Target, a YtkA-like domain-containing protein from a Gemmatimonadales bacterium: MASFTRRRLLACGLLLLLPALSIPGCRGEAPSDDLPVRVAVSVAPTPPIVGPNRLVLDITDDQGAELEAAAVRIEGTMTHAGMVPVFDTATHQGGGRWVVPEFDFTMGGEWILIIQVELPDGREATRRHELNVVGRGAAGGAGGAR

Starting antibody Fv, numbered sequentially along each chain: VH: EVQLVESGGGLVQPGKSLKLSCEASGFSISTSQLHWVRQAPGRGLESVAYIYDILDEIKYADAVKGRFTVSRDNAKNLLFLQMNILKSEDTAMYYCARGNWDRAYWGQGTMVTVSS VL: DIQMTQSPSSLPASLGDRVTINCQASQDIGKNLNWYQQKPGKAPKLLIYYTDKLADGVPSRFSGSGSGRDSSFTISSLESEDIGSYYCQQYGYPPATFGPGTKLEIK

Folding the sequences together gives this model.
């Protein structure tokens, strides 16, 4: 393959050599909708706590350039049955940055954020982000000061 | 533009099988909440099946559990409903629907009639 | 499955009336509730989502309220085009389930 760099043993240019699949660096796990959309999620406070939290979503293309979406929607749920999902929409802050000022984590535990990014042409990309939400009383436990 | 088009309905005898298809365009079925919903003539709406791949969830209404199976072909953006051991009470218009909290999309439906 | 009830089942009303339809879920669904309008021979049309938010293109005479187990849907001033059947739908616990419907008629 290509005389370019040879930096790695990536199979991107060596498809014939590595037919079976398990070359993560070469194949990269493509988003399920094939769109070149990346979402980086930041949450404040850190760690996230039960109650309102600020979500910041930074949206970029495959090359790291900011990608201006038309809308950004968030569904929050937990892996355990028995919780209703929480839905919210983000507010555009400029460029690729979107914010949900008060996303309500209704319970502590492991959450899944399902983030839908609508592009200006109406196509939609969906990305999954996992995080752990702590109860309000858990903030003091990390230091062992109690 | 988001569209859903159902096909595969028709007249079948009790105890037989039928497979419905739903062709989706304008969005990926692999990242969407998808539903089969039916409506018997003169009756209300009744959920049949639900699939949400991103959460690895499949659910069925009690009335069809064990007889109906939802499946999909993500490459062709097709959703299927395999209906086995059909009964007269399964007679209904069958809709394919996409749930999306600020929007809902429904197909036009395909009619299934189960009659001897 | 979550059971949904709806009242009234049939609602004769005059043009210009304020119309209210109630919906109750068998357990707490938060605000995960939609209202649909259905005309004969047509697929349902979303009017209200997330209990109280107006779907795109829906006239402002439609509104919703509630949370938890109890929700209501209101038409502030009935118009002739509003005749049809109305369904609430919960989507907090899959599979989504519908209320039995309310048939709205001009009397």
């Amino acid at each position: 393959m290509a005389s370019f760099t040879r930096r790695r043993l990536l199979a991107c240019g060596l498809l014939l050599l590595l037919p079976a699949l398990s070359i993560p660096g070469c194949r990269g796990e493509a988003p399920s909708d094939d769109l070149p959309v990346r979402v980086a999620v930041s949450v404040a406070p850190t760690p996230p706590i039960v109650g309102p939290n600020r979500l910041v979503l930074d949206i970029t293309d495959d090359q790291g350039a900011e990608l201006e979406a038309a809308a950004v929607r968030i569904e929050g749920t937990m892996t355990h049955a028995g919780m209703v999902p929480v839905f919210d929409t983000a507010t555009h802050q400029g460029g690729g940055r979107w914010v949900v000022p008060e996303f309500d984590f209704t319970m502590g535990g492991e959450w899944i954020l399902i983030i839908q990014v609508e592009l200006p042409d109406g196509r939609e990309a969906t990305r999954r982000h996992e995080l752990n939400v702590v109860g309000r009383g858990a903030a003091g436990g990390a230091g062992g000061a109690r | 533009e988001v569209q859903l088009v159902e096909s595969g309905g028709g007249l079948v005898q009790p105890g037989k099988s039928l497979k419905l298809s739903c062709e989706a365009s304008g969005f990926s079925i692999s990242t969407s909440q998808l539903h089969w919903v039916r409506q018997a003539p003169g009756r209300g709406l009744e959920s049949v099946a639900y699939i949400y791949d991103i959460l690895d969830e499949i659910k069925y209404a009690d009335a069809v559990k064990g007889r109906f199976t939802v499946s999909r072909d993500n490459a062709k953006n097709l959703l299927f409903l395999q209906m086995n051991i059909l009964k007269s009470e399964d007679t209904a218009m069958y809709y394919c629907a996409r749930g999306n909290w600020d929007r809902a999309y429904w197909g036009q439906g395909t009619m299934v009639t189960v009659s001897s | 499955d979550i059971q949904m009830t709806q009242s009234p089942s049939s609602l004769p009303a005059s043009l210009g009336d304020r119309v209210t339809i109630n919906c109750q879920a068998s357990q707490d669904i938060g605000k995960n509730l939609n209202w649909y309008q259905q005309k004969p021979g047509k697929a349902p049309k979303l009017l209200i989502y997330y209990t109280d938010k107006l779907a795109d293109g829906v006239p402002s005479r439609f509104s919703g309220s509630g949370s938890g187990r109890d929700s209501s849907f209101t038409i502030s001033s009935l118009e002739s085009e509003d005749i049809g059947s109305y369904y609430c739908q919960q989507y907090g616990y899959p599979p989504a389930t519908f209320g039995p419907g309310t048939k709205l008629e001009i009397k």

The site lay mainly on the target's strands. The heavy chain met the charged target residues Arg73, Glu75, Glu118 and Glu124 and a patch around Ile114 and Thr126, while the light chain covered target Val84, Pro85 and Phe87. All structures and outcomes were computed by comparing predicted interfaces, and none was measured.

## Round 1

When heavy-chain Gly99Gln was applied, predicted binding strengthened greatly, and this design became the parent. Neither residue made steady target contact, so replacing the flexible glycine may have acted by shaping CDR-H3. Nearby, heavy-chain Trp101 gained a hydrogen bond to the backbone of target Asp88, although CDR-H2 lost some contacts.

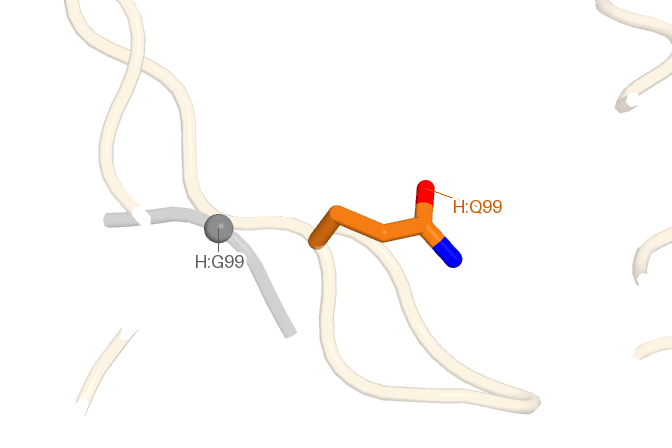
Heavy-chain Gly99Gln, with the old side chain gray and the new one orange; target residues, blue in the close-ups, are too distant to appear here. Throughout, dashed lines are the polar contacts of just the one model drawn; the description keeps to bonds found in a majority of the models.

## Round 2

Introduced into CDR-H3, heavy-chain Asn100Asp severely compromised predicted affinity. Asn100 had hydrogen-bonded to target Gln116, whereas the variant could not be placed reliably. A negative charge may have been unwelcome near target Glu124.

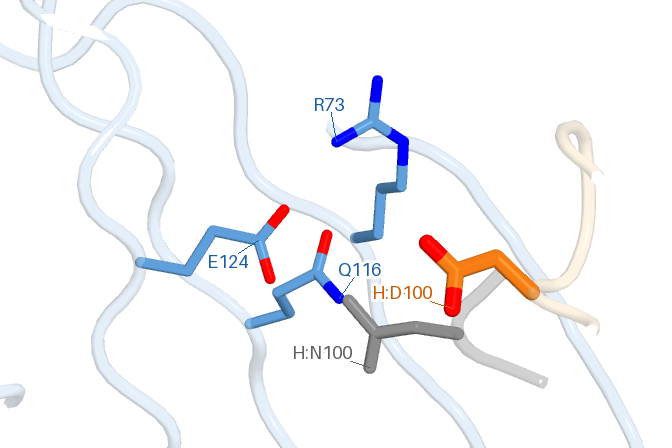
Heavy-chain Asn100Asp with target Arg73, Gln116 and Glu124.

## Round 3

Once light-chain Tyr91Phe was in the sequence, predicted affinity was essentially unchanged, and the parent was kept. Either ring at this CDR-L3 position packed against target Phe87, suggesting that the hydroxyl was dispensable.

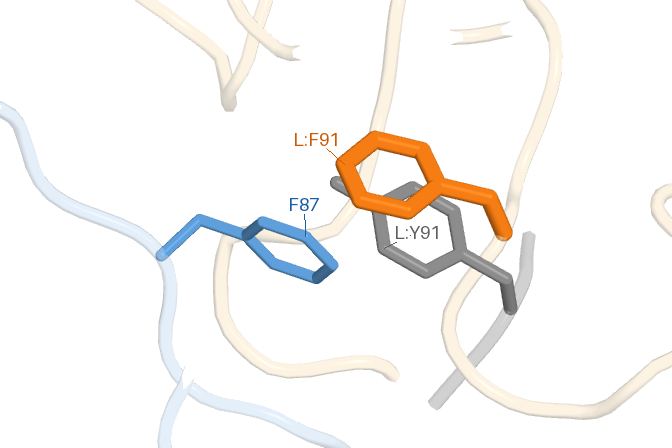
Light-chain Tyr91Phe with target Phe87.

## Round 4

The heavy-chain Thr31Trp + light-chain Ile29Leu + light-chain Tyr93His form was predicted to perform far worse than the parent. In CDR-H1, tryptophan kept the contact with target Thr126 and added Ser32. Light-chain position 29 still grazed target Val84, and position 93 still packed on it. These contacts did not explain the loss.

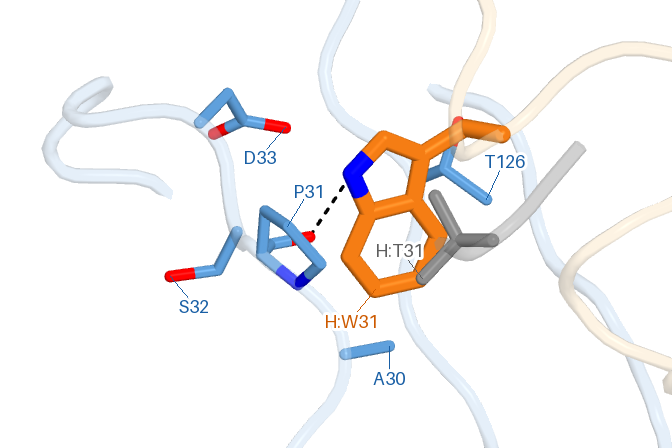
Heavy-chain Thr31Trp with target Ser32, Thr126 and neighbouring residues.

## Round 5

With heavy-chain Gln33Thr + heavy-chain Asn100Gln + light-chain Pro94Gly, modelled binding weakened sharply, and no dependable pose emerged. Heavy-chain Gln33 and Asn100 had hydrogen-bonded to target Glu75 and Gln116 respectively, while light-chain Pro94 had no lasting contact. Altered side-chain reach or a looser CDR-L3 could have been responsible.

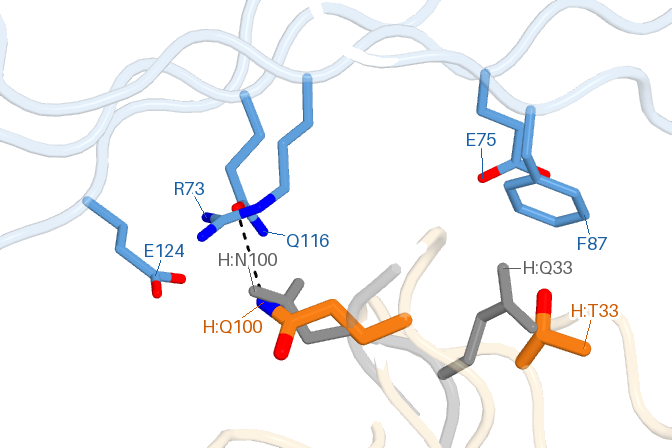
Heavy-chain Asn100Gln and Gln33Thr with target Arg73, Glu75, Phe87, Gln116 and Glu124.

## Round 6

Heavy-chain Gly26Ala + light-chain Gly30Pro + light-chain Tyr50Gln gave a much poorer predicted affinity. In CDR-L2, Tyr50 had packed on target Val86 and Phe87; glutamine retained only Phe87, adding a hydrogen bond to its backbone. Light-chain Pro30 pressed closer to target Val84, and heavy-chain Ala26 lost a faint contact with target Pro31. Removing the aromatic ring was one possible cause.

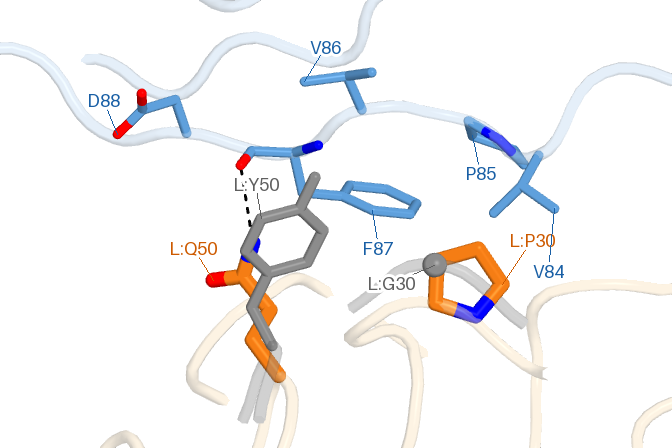
Light-chain Tyr50Gln and Gly30Pro with target Val84 through Asp88.

## Round 7

Once heavy-chain Thr31Ile + heavy-chain Leu55Tyr + light-chain Tyr50Glu were in place, expected affinity was far lower. The original residues had packed on target Thr126, on Thr77 and Ile114, and on Val86 and Phe87, respectively. The variant had no reliable pose, leaving crowding at heavy-chain 55 and charge at light-chain 50 as unresolved possibilities.

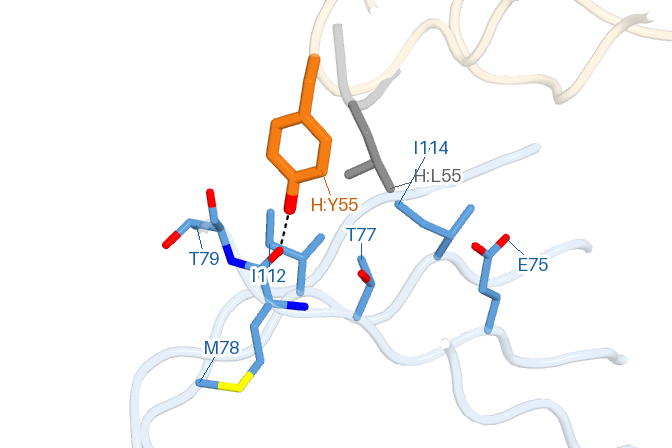
Heavy-chain Leu55Tyr with target Thr77, Ile112, Ile114 and their neighbours.

## Round 8

Against the target, the light-chain Gly30Ser form was predicted to do worse than the parent. Both residues only brushed target Val84, but light-chain Tyr50 lost its packing on target Phe87, suggesting an indirect effect from CDR-L1.

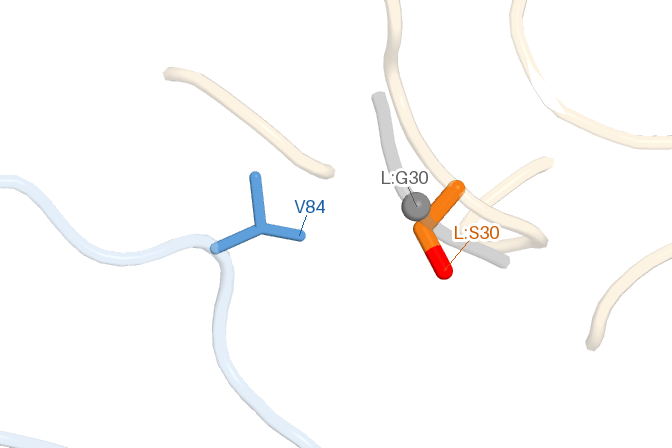
Light-chain Gly30Ser with target Val84.

## Round 9

When heavy-chain Tyr52Val + heavy-chain Ile54Thr + light-chain Tyr50Arg were applied, predicted binding weakened greatly, and the pose became uncertain. Heavy-chain Tyr52 had hydrogen-bonded to target Glu75, which valine's side chain cannot do, and had packed on target Ile114 alongside heavy-chain Ile54. The light-chain ring against target Phe87 also disappeared, so no single loss could be blamed.

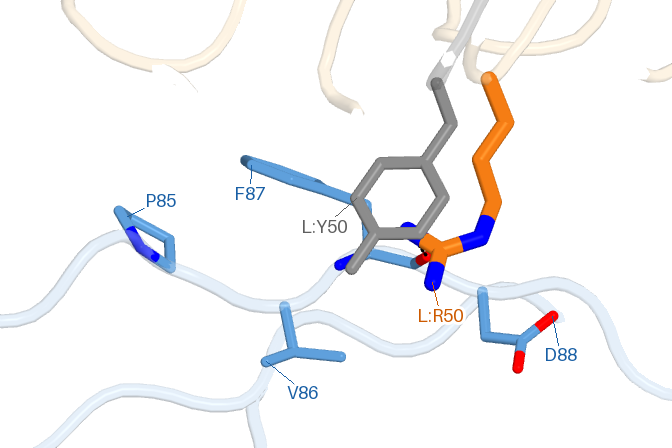
Light-chain Tyr50Arg with target Pro85 through Asp88.

## Round 10

Introduced together, heavy-chain Tyr52Arg + light-chain Tyr91Phe + light-chain Pro94Gln improved predicted affinity, and all were carried into a new parent. In CDR-H2, arginine exchanged the tyrosine's hydrogen bond and packing for a salt bridge with target Glu75, and heavy-chain Ile54 regained a backbone hydrogen bond to target Arg128. Light-chain Phe91 still met target Phe87, while position 94 remained out of steady contact. Charge pairing was a plausible explanation, though it was not isolated here.

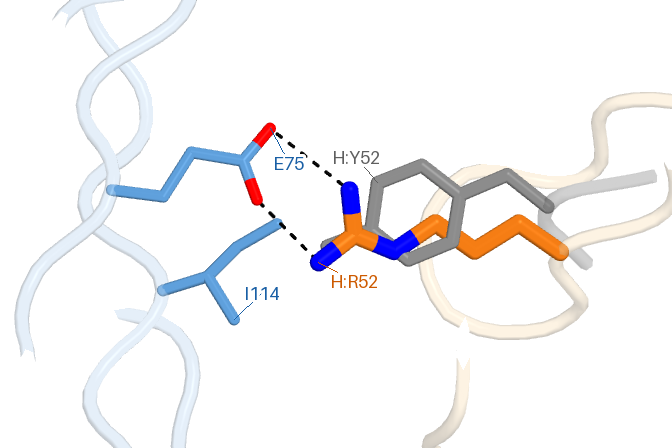
Heavy-chain Tyr52Arg with target Glu75 and Ile114.

## Round 11

Once light-chain Asn32Asp + Gly92Phe + Tyr93Phe were present, computed affinity was much lower. Asn32 had hydrogen-bonded to the backbone of target Pro85; aspartate, which cannot donate such a bond, merely skimmed target Val84. Phe92 packed on that valine, while Phe93 lost hold of it. The pose shifted, and heavy-chain Trp101 lost its contacts with target Arg73 and Ile74.

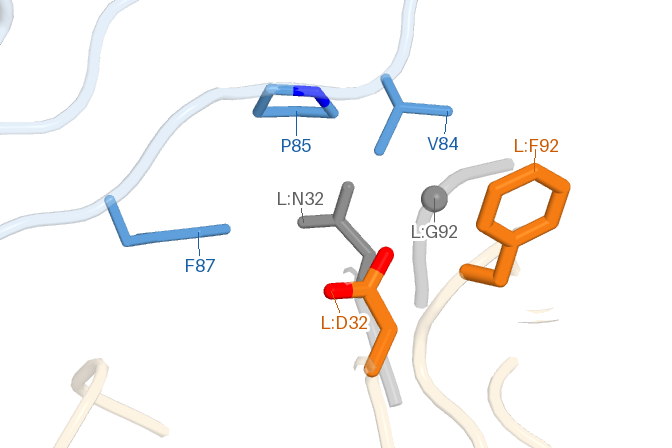
Light-chain Asn32Asp and Gly92Phe with target Val84, Pro85 and Phe87.

## Round 12

The heavy-chain Thr31Ile + light-chain Asn32Arg + light-chain Tyr50Leu form fell far below the parent in predicted binding. Heavy-chain Ile31 still packed on target Thr126. Light-chain Arg32 kept the bond to target Pro85 and packed on Val84 and Phe87. Light-chain Leu50 also met target Phe87, but lacked the backbone hydrogen bond that tyrosine made in this parent. That loss, or the accompanying shift in pose, may have mattered.

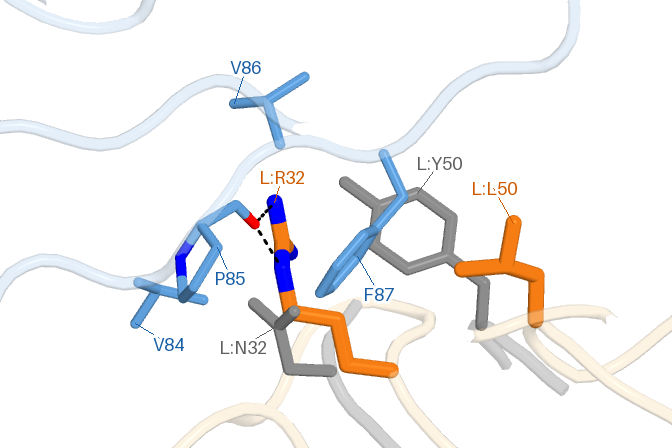
Light-chain Asn32Arg and Tyr50Leu with target Val84 through Phe87.

## Round 13

With heavy-chain Ile54Val + heavy-chain Arg98Glu + light-chain Tyr50Pro, modelled binding weakened markedly. Heavy-chain Val54 kept the isoleucine's contacts and added target Thr126. Charge reversal at heavy-chain 98 removed a salt bridge with target Glu124, and light-chain Pro50 lost contact with target Phe87, both plausible costs. In the shifted pose, heavy-chain Arg103 paired with target Glu124, but heavy-chain Asp102 lost its bridge to target Arg73.

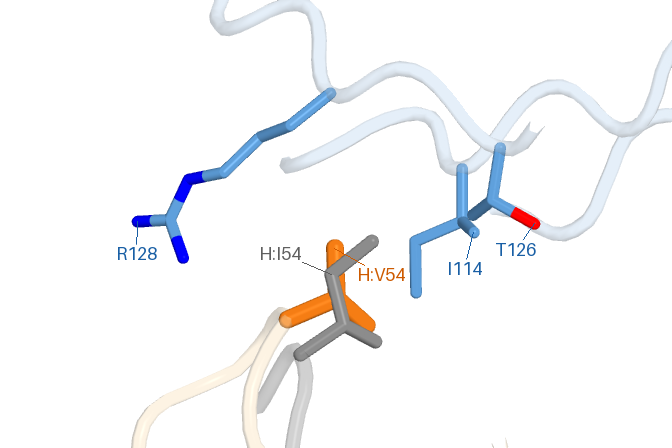
Heavy-chain Ile54Val with target Ile114, Thr126 and Arg128.

## Round 14

Heavy-chain Ile54Val + heavy-chain Gln99Leu + light-chain Gly30Ser gave an improved predicted affinity, and this design became the parent. Heavy-chain Val54 again added target Thr126, heavy-chain position 99 still had no steady contact, and light-chain Ser30 only grazed target Val84. As the pose moved, heavy-chain Arg103 replaced Asn100 in bonding to target Gln116, and heavy-chain Trp101 left target Arg73 and Ile74 to pack on Asp88. No substitution could be credited individually, and Gly30Ser alone had been unfavourable in an earlier parent.

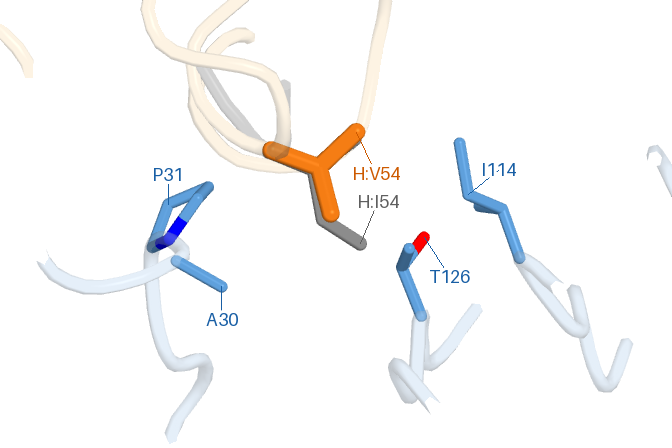
Heavy-chain Ile54Val, with the old binder laid onto the new pose, beside target Ala30, Pro31, Ile114 and Thr126.

## Round 15

Once heavy-chain Arg52His was in the sequence, predicted affinity was lower. The salt bridge with target Glu75 became a hydrogen bond, the pose shifted, and heavy-chain Gln33 also bonded to that glutamate. A shorter, mostly neutral histidine apparently could not replace the arginine.

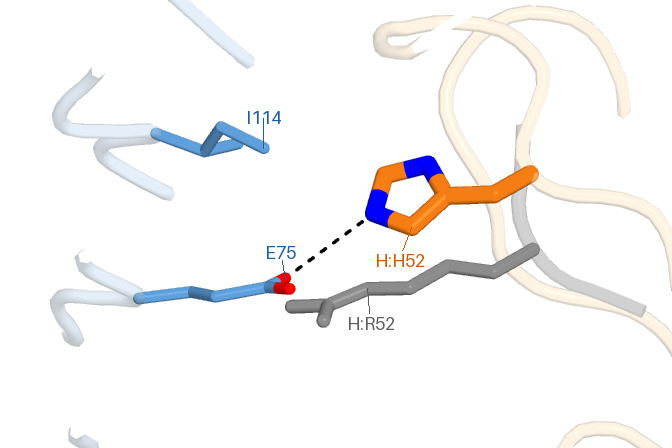
Heavy-chain Arg52His with target Glu75 and Ile114.

## The resulting design

The best design came from round 14, with a confidently modelled interface and far better predicted binding than the start. It carried heavy-chain Tyr52Arg + Ile54Val + Gly99Leu and light-chain Gly30Ser + Tyr91Phe + Pro94Gln.

Its sequence: VH: EVQLVESGGGLVQPGKSLKLSCEASGFSISTSQLHWVRQAPGRGLESVAYIRDVLDEIKYADAVKGRFTVSRDNAKNLLFLQMNILKSEDTAMYYCARLNWDRAYWGQGTMVTVSS VL: DIQMTQSPSSLPASLGDRVTINCQASQDISKNLNWYQQKPGKAPKLLIYYTDKLADGVPSRFSGSGSGRDSSFTISSLESEDIGSYYCQQFGYQPATFGPGTKLEIK

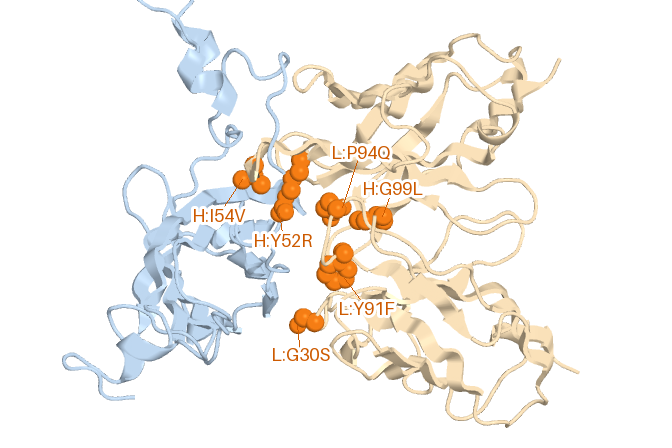
The whole final complex, with the target pale blue, the binder pale orange and side chains that differ from the start as orange spheres.

The predictions favoured a heavy chain that complemented the target's charges: Arg52 facing Glu75, Arg98 and Arg103 facing Glu124, and Asp102 facing Arg73. Aliphatic residues at heavy-chain 54 and 55 covered target Ile114, and heavy-chain 99 did better with a side chain than as glycine, despite making no steady contact. Target Phe87 was best served by aromatic rings at heavy-chain 101 and light-chain 50 and 91, while light-chain Asn32 supplied a hydrogen-bond donor for the backbone of target Pro85.

The predictions argued most directly against aspartate at heavy-chain 100 and histidine in place of heavy-chain Arg52. Every design that replaced light-chain Tyr50, enlarged heavy-chain Thr31 or altered light-chain Asn32 also fared far worse, although each of those substitutions came with others.